Engineer: The target is a ferredoxin from Turicibacter: MSTRYQECVDECLACMKACNFCFNACLIDDHMEPFAHCIHLTKDCADICSFVAKALSSQTNFKNQLCQVCAEICRVCSVECMKHAHTYQHCLRCAQACESCAIACDKVLEVY

The starting binder is a nanobody: QVQLVESGGGLVQAGGSLRLSCAASGITSSISYMGWYRQAPGKERELVAGILGRGTTIYYADSVKGRFTISRDNAKNTVYLQMNSLKPEDTAVYYCAAVAYDDPSNTYWGQGTQVTVSS

Backbone model:
């Protein structure tokens, strides 16, 4: 497995962790209403990142399709979490992890 | 001591342009987030544009998309807001905010710079 695939797996796992943490933190916050989109997107992002990490590790034939979807979901999630980054550390961490994961997925797509 | 210094505000006619700058000093680590906020009289402060430390994630409020551009110079810890096609409703005090990588629980704010757009 090439260095860019290993990097993508590692970034997807880190992103899954950050998104799951952010998802839970947003749900237990007393002011959940502003986080509705963040809650949905962090759940979707954690799920796709978990799947992609598993699929790349098992040498999927669908790496391009999966990385394309993962990168797009990560970019959308990163923007949404960034809206809360000035106040909430978990949103900032999630936004950063999603940004890094999208970059790593793009490298697998051989578009650099 | 961390300081954010905004500059570039002023009075401009509708349709004109201004470029805001925010220089951060006293931050010894990288900056994780920088953003521009604005507050018009009687209104709550709103996020106008934000940019993450890697520079690939950028947010714009719907009211400014296509007219405003955020950018940053990581070497100078400076963020810019290029404001084109200004409208009277853009009149507000503009604030810069930053979050440092090594102190993510603290948001630093500038003192604000006035932007006034006349008809």
């Amino acid at each position: 497995m090439s260095t860019r695939y290993q990097e993508c797996v590692d970034e997807c796992l880190a992103c899954m962790k950050a998104c799951n943490f952010c998802f839970n933190a947003c749900l237990i916050d007393d002011h959940m209403e502003p986080f509705a989109h963040c809650i949905h997107l962090t759940k979707d992002c954690a799920d796709i990142c978990s799947f992609v990490a598993k699929a790349l590790s098992s040498q999927t034939n669908f790496k391009n399709q999966l990385c394309q979807v993962c990168a797009e979901i990560c970019r959308v999630c990163s923007v949404e979490c960034m809206k809360h980054a000035h106040t909430y550390q978990h949103c900032l961490r999630c936004a950063q992890a999603c940004e890094s994961c999208a970059i790593a997925c793009d490298k697998v797509l051989e578009v650099y | 001591q961390v300081q954010l210094v905004e500059s570039g505000g002023g009075l401009v006619q509708a349709g004109g342009s201004l470029r805001l700058s925010c220089a951060a000093s006293g931050i010894t680590s990288s900056i994780s987030y920088m953003g521009w906020y604005r507050q018009a009289p009687g209104k709550e402060r709103e996020l106008v544009a934000g940019i993450l430390g890697r520079g690939t994630t950028i947010y714009y409020a719907d009211s400014v998309k296509g007219r405003f551009t955020i950018s940053r110079d990581n070497a100078k810890n400076t963020v810019y807001l290029q404001m084109n096609s200004l409208k009277p409703e853009d009149t507000a005090v503009y604030y810069c905010a930053a979050v440092a990588y090594d102190d993510p629980s603290n948001t630093y704010w500038g003192q604000g710079t006035q932007v006034t757009v006349s008809s």

How does it sit?

Analyst: Across a mostly helical face. Numbering runs sequentially along each chain, not by antibody convention. The binder's CDR2 loop hydrogen-bonds to the target's Ser78, Glu99 and Ser100, and covers its Val79 and Met82. CDR1 and CDR3 reach the target's Gln89, Leu92 and Gln96, while binder Tyr37, Thr107 and Trp109 gather around the target's His86. All structures and effects here are computed predictions, judged at the interface, rather than measurements.

Engineer: What does Gly50Trp do in the binder's CDR2?

Analyst: It is strongly disfavored by the calculation. Glycine only grazes the target's Met82, and with tryptophan no reliable complex emerges. There is probably no room for the large ring.

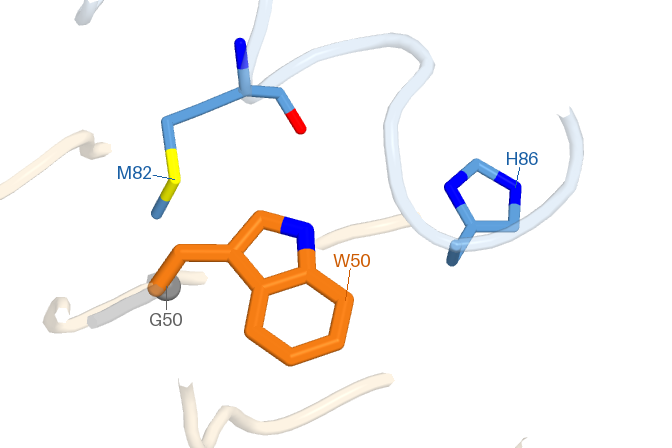
Gly50Trp beside target Met82 and His86, with the old side chain gray, the new one orange and target residues blue. These views use one predicted model apiece and draw its polar contacts as dashes; the text counts only contacts that most of the models share.

Engineer: And Thr57Ser, in the same loop?

Analyst: The modelled interface improves. Serine keeps the hydrogen bond to the target's Ser78 and the backbone bond to its Glu99, but gives up a further bond to Glu99 and the packing against Ser78, Val79 and Met82. Dropping threonine's methyl may relieve crowding. This becomes the parent sequence.

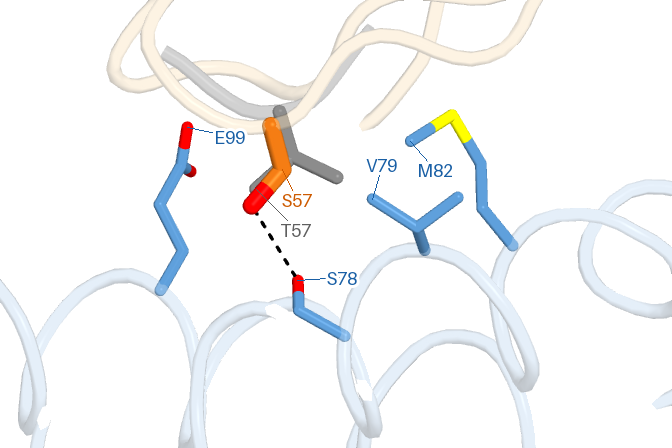
Thr57Ser with target Ser78, Val79, Met82 and Glu99.

Engineer: What about Leu52Pro, also in CDR2?

Analyst: It is predicted to be very harmful. Leucine nestles against the target's Met82, Ala95 and Glu99, whereas the proline variant has no dependable placement. Proline likely shortens that hydrophobic reach and constrains the backbone.

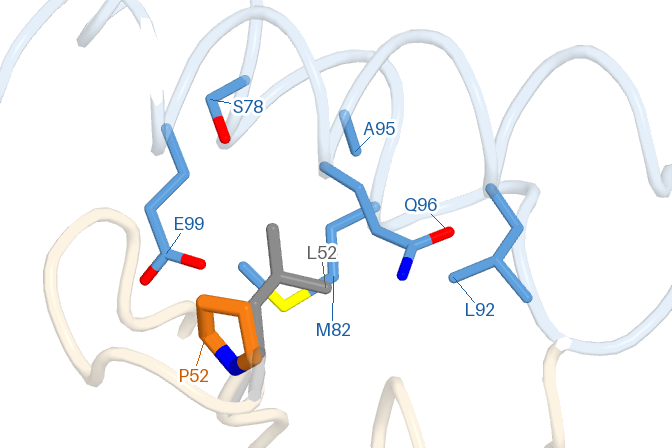
Leu52Pro laid onto the earlier pose, near target Met82, Ala95 and Glu99.

Engineer: Tyr101Arg, in CDR3?

Analyst: That appears harmless, with essentially no predicted change. Tyrosine just brushes the target's Gln96 and arginine finds no lasting partner, suggesting a peripheral position. The parent sequence stays.

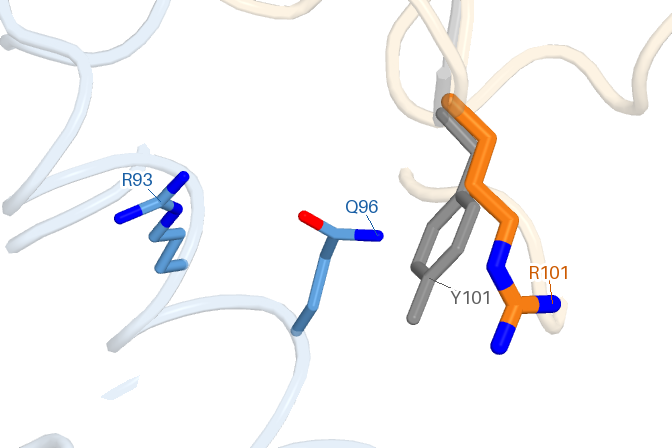
Tyr101Arg with target Arg93 and Gln96.

Engineer: How does Ser32Ile+Gly50Leu fare?

Analyst: The modelled interface deteriorates sharply, leaving no trustworthy pose. In CDR1, isoleucine lacks the hydroxyl of Ser32, which hydrogen-bonds to the target's Gln96 and touches its Leu92. Leucine adds bulk near the target's Met82. Either mutation could be responsible.

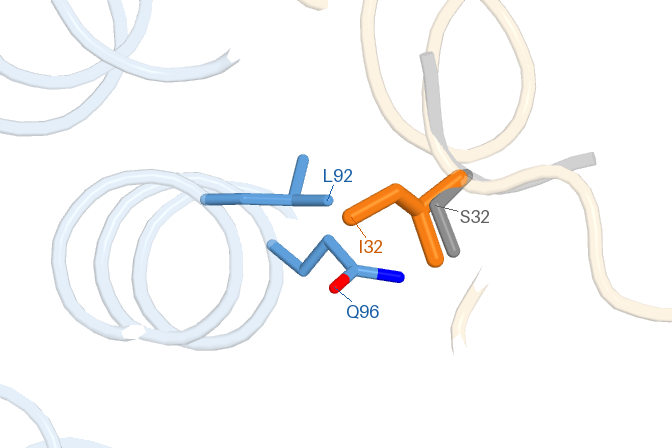
Ser32Ile laid onto the earlier pose, beside target Leu92 and Gln96.

Engineer: And Leu52Phe+Ser57Ala?

Analyst: The calculation heavily disfavors the pair, and the binder's placement becomes uncertain. Phenylalanine puts a rigid ring where leucine meets the target's Met82 and Ala95, and alanine has no hydroxyl to offer the target's Ser78. This variant cannot separate those effects.

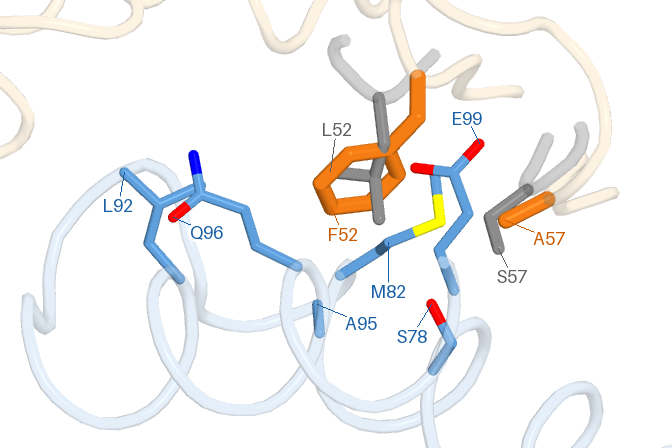
Leu52Phe+Ser57Ala near target Ser78, Met82, Ala95 and Glu99.

Engineer: What happens with Ser57Asn?

Analyst: It is predicted to be very harmful. Yet asparagine makes the same hydrogen bonds to the target's Ser78 and Glu99, so the contacts don't explain it. The larger amide may fit less comfortably.

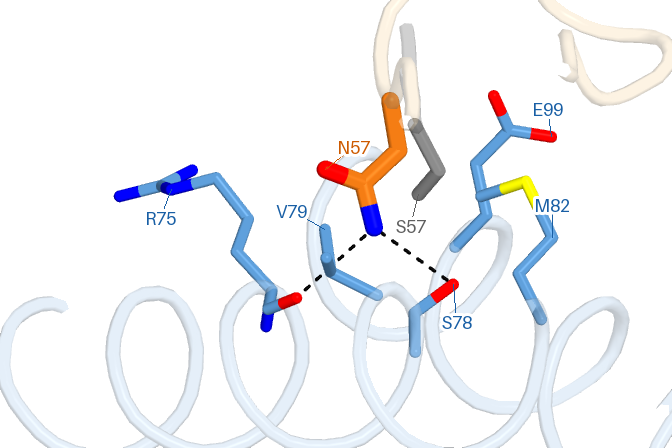
Ser57Asn with target Arg75, Ser78 and Glu99.

Engineer: Ile31Tyr+Ser105Pro, in CDR1 and CDR3?

Analyst: This pair is favored by the calculation. Position 31 has no consistent target contact either way. Ser105 only skims the target's Gln89, while proline rests against both Gln89 and Leu92. Meanwhile binder Pro104 leaves Gln89, and binder Ser32 loses its Leu92 contact and Gln96 hydrogen bond. Proline's nonpolar ring plausibly suits that surface, but neither mutation can be credited alone. Both enter the parent sequence.

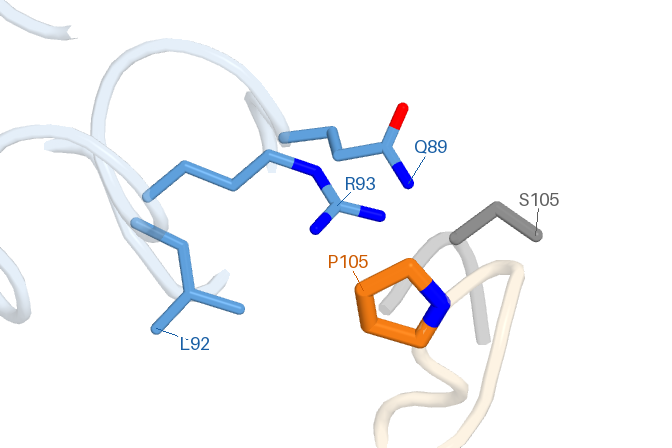
Ser105Pro with target Gln89, Leu92 and Arg93.

Engineer: What about Tyr59Leu+Thr107Ser?

Analyst: The modelled interface deteriorates. In CDR2, leucine still covers the target's Val79, Met82 and Lys83; in CDR3, serine still bonds to the backbone of its His86. Binder Tyr101 even gains contact with the target's Gln96. Smaller side chains may bury less surface, but the contacts identify no culprit.

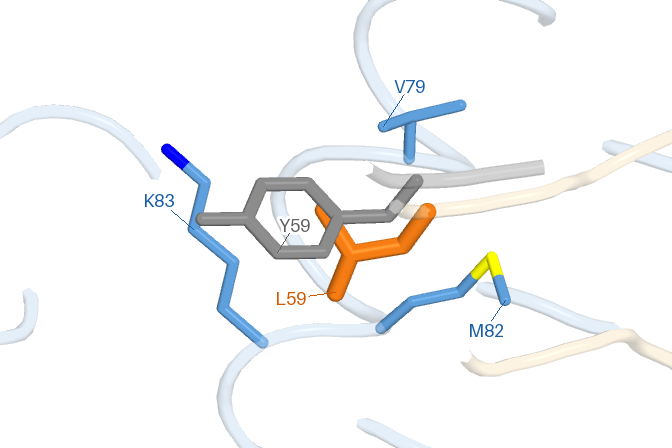
Tyr59Leu with target Val79, Met82 and Lys83.

Engineer: And Leu52Phe by itself?

Analyst: It is strongly disfavored. The ring stays against the target's Glu99 but trades Met82 and Ala95 for Val79. Binder Arg54 and Gly55 lose their backbone bonds to Glu99, and Arg54 its packing there too. Phenylalanine seems to fit leucine's site poorly and displace the loop.

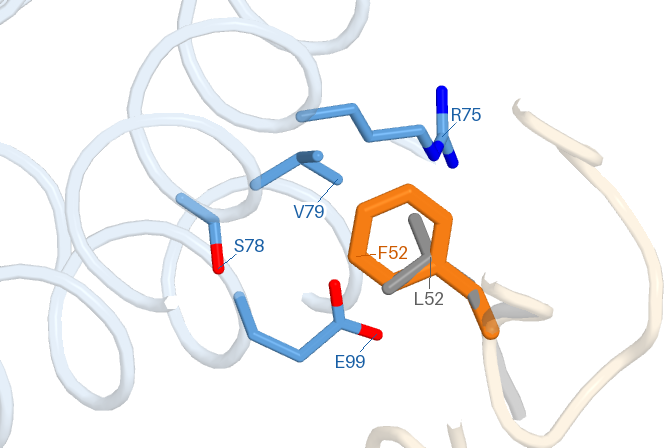
Leu52Phe near target Val79 and Glu99, with the old binder laid onto the new pose.

Engineer: How about Tyr33Val, in CDR1?

Analyst: It is predicted to be harmful. Tyrosine lies against the target's Met82, while valine meets its Leu92 instead. Binder Tyr31 gains a backbone bond to the target's Gln96 as Ser32 leaves it, and binder Thr107 settles against the target's His86. These gains apparently don't replace the ring on methionine.

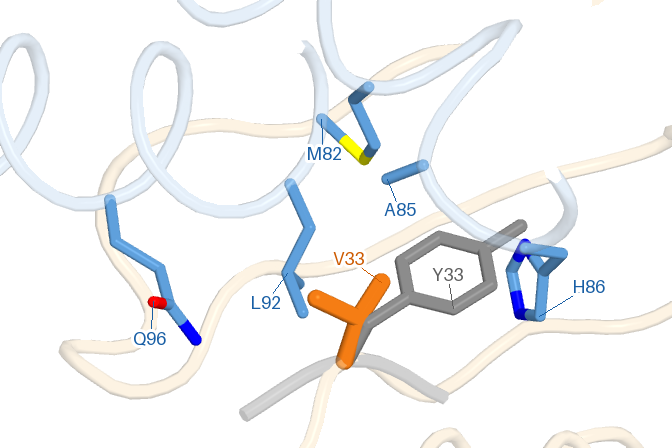
Tyr33Val with target Met82, Leu92 and Gln96.

Engineer: Ser32Thr+Tyr59Lys?

Analyst: The modelled interface deteriorates severely, with no credible docking. Threonine adds a methyl beside the target's Gln96. Lysine replaces the ring covering the target's Val79, Met82 and Lys83, possibly bringing like charges together. The blame cannot be divided.

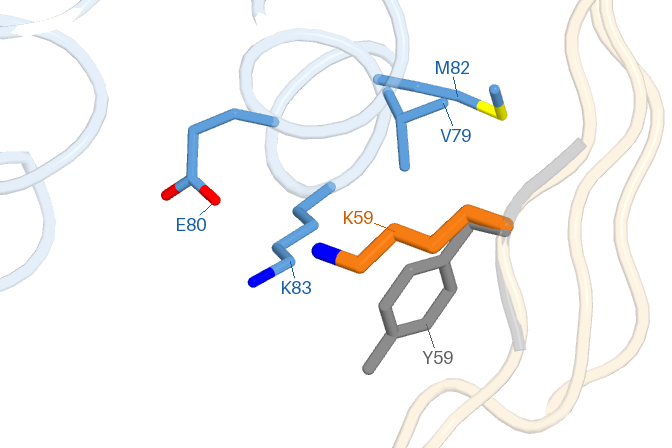
Tyr59Lys laid onto the earlier pose, beside target Val79, Met82 and Lys83.

Engineer: What does Ser57Tyr give?

Analyst: A variant the calculation strongly disfavors and cannot place with confidence. Tyrosine is probably too large for the spot where serine bonds to the target's Ser78 and Glu99.

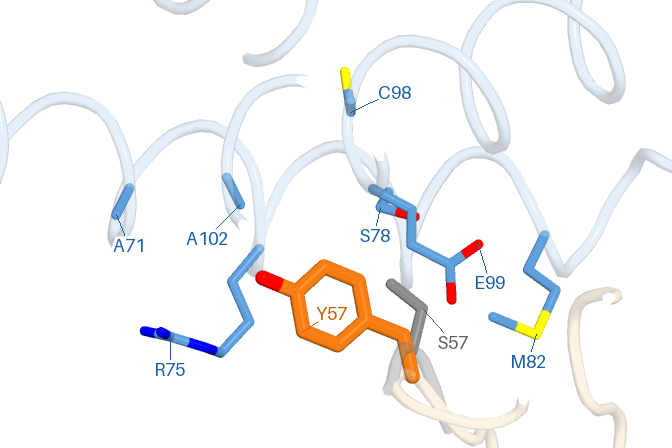
Ser57Tyr near target Arg75, Ser78, Met82 and Glu99.

Engineer: And Gly50Asp?

Analyst: It is predicted to be very harmful, and no settled pose results. Aspartate could bury a charge beside the target's Met82. Since tryptophan and the leucine-containing pair also fare badly, lack of space is the simpler inference.

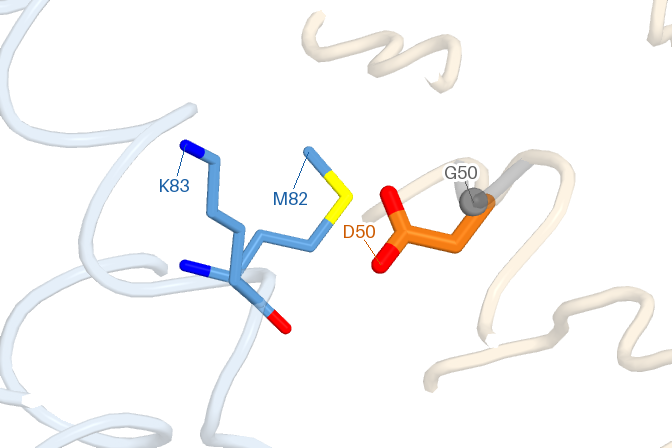
Gly50Asp laid onto the earlier pose, beside target Met82 and Lys83.

Engineer: What about Ala100Asp, in CDR3?

Analyst: It is predicted to be helpful. Alanine has no regular target contact, and aspartate only grazes the target's Leu92. However, binder Val99 now meets the target's His86, and binder Asp103 hydrogen-bonds to its Gln89. The benefit may be indirect, through the loop's shape. The parent sequence takes this mutation.

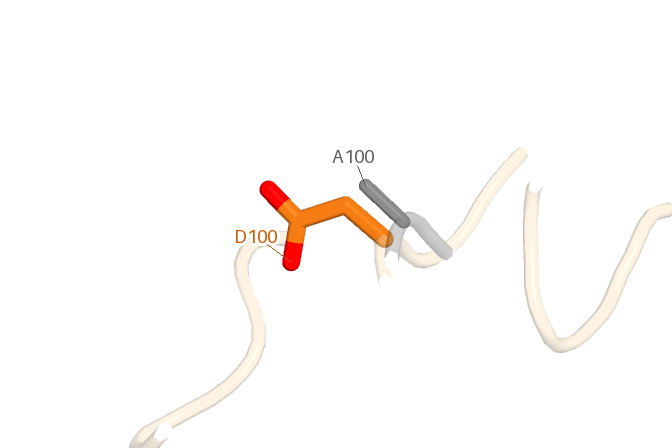
Ala100Asp, with no target residue close enough to be drawn.

Engineer: Ile58Asn, in CDR2?

Analyst: The calculation disfavors it. Both residues make only glancing contact with the target's Val79 and Met82, but binder Trp109 loses its packing against the target's His86. Replacing a hydrophobic side chain with a polar one may subtly shift the binder's seating.

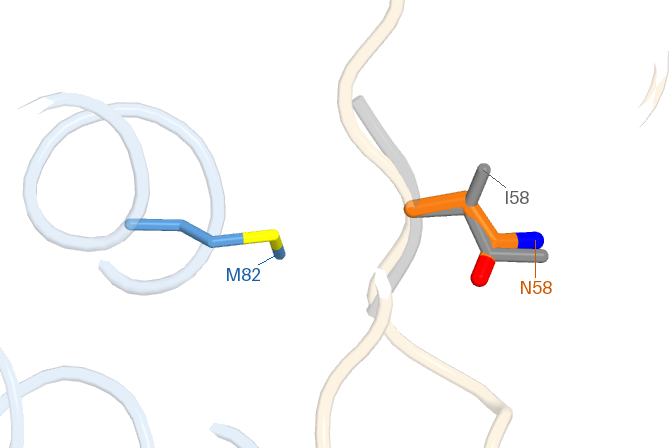
Ile58Asn with target Met82.

Engineer: And Ser57Thr?

Analyst: The modelled interface deteriorates greatly. Threonine keeps the bond to the target's Ser78 and the backbone bond to its Glu99, and again presses against Ser78, Val79 and Met82. As in the earlier comparison, extra contact here may mean crowding.

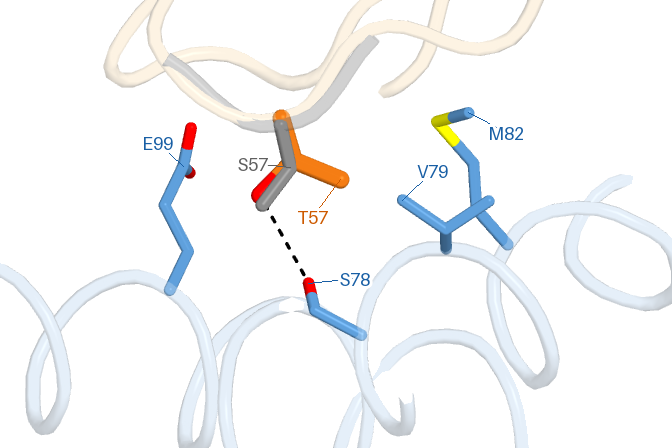
Ser57Thr with target Ser78, Val79, Met82 and Glu99.

Engineer: Which design comes out best overall?

Analyst: The one carrying Ile31Tyr+Thr57Ser+Ala100Asp+Ser105Pro. The calculation favors it far above the start and predicts its interface with confidence.

Its sequence is: QVQLVESGGGLVQAGGSLRLSCAASGITSSYSYMGWYRQAPGKERELVAGILGRGTSIYYADSVKGRFTISRDNAKNTVYLQMNSLKPEDTAVYYCAAVDYDDPPNTYWGQGTQVTVSS

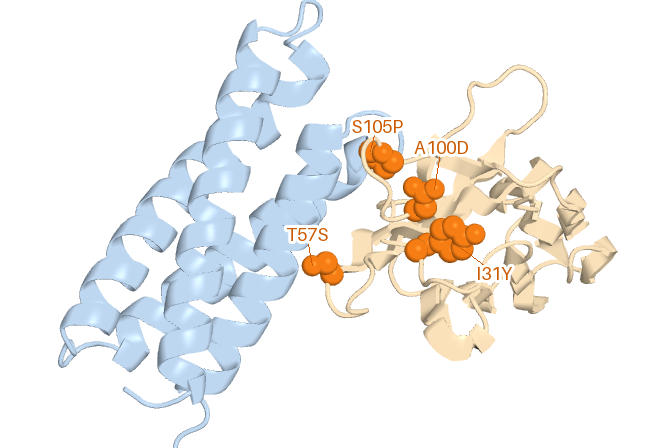
The whole final complex, target pale blue and binder pale orange, with side chains that differ from the start as orange spheres.

Engineer: What does this target want from a binder?

Analyst: The predictions favor nonpolar cover for the target's Met82, from binder Leu52 and the rings of Tyr33 and probably Tyr59. The target's Glu99 takes backbone hydrogen bonds from binder residues 54 to 57, and its Ser78 pairs best with a small serine at binder position 57.

Binder Tyr37, Val99, Thr107 and Trp109 surround the target's His86, though their individual worth is untested. In CDR3, the calculation favors Asp100 and, together with CDR1's Tyr31, Pro105 against the target's Gln89 and Leu92. Binder position 101 tolerates arginine.

On these predictions, keep binder Gly50 and Ile58, and avoid proline or phenylalanine at 52, valine at 33, and anything larger than serine at 57. Fit appears to matter more than added contact.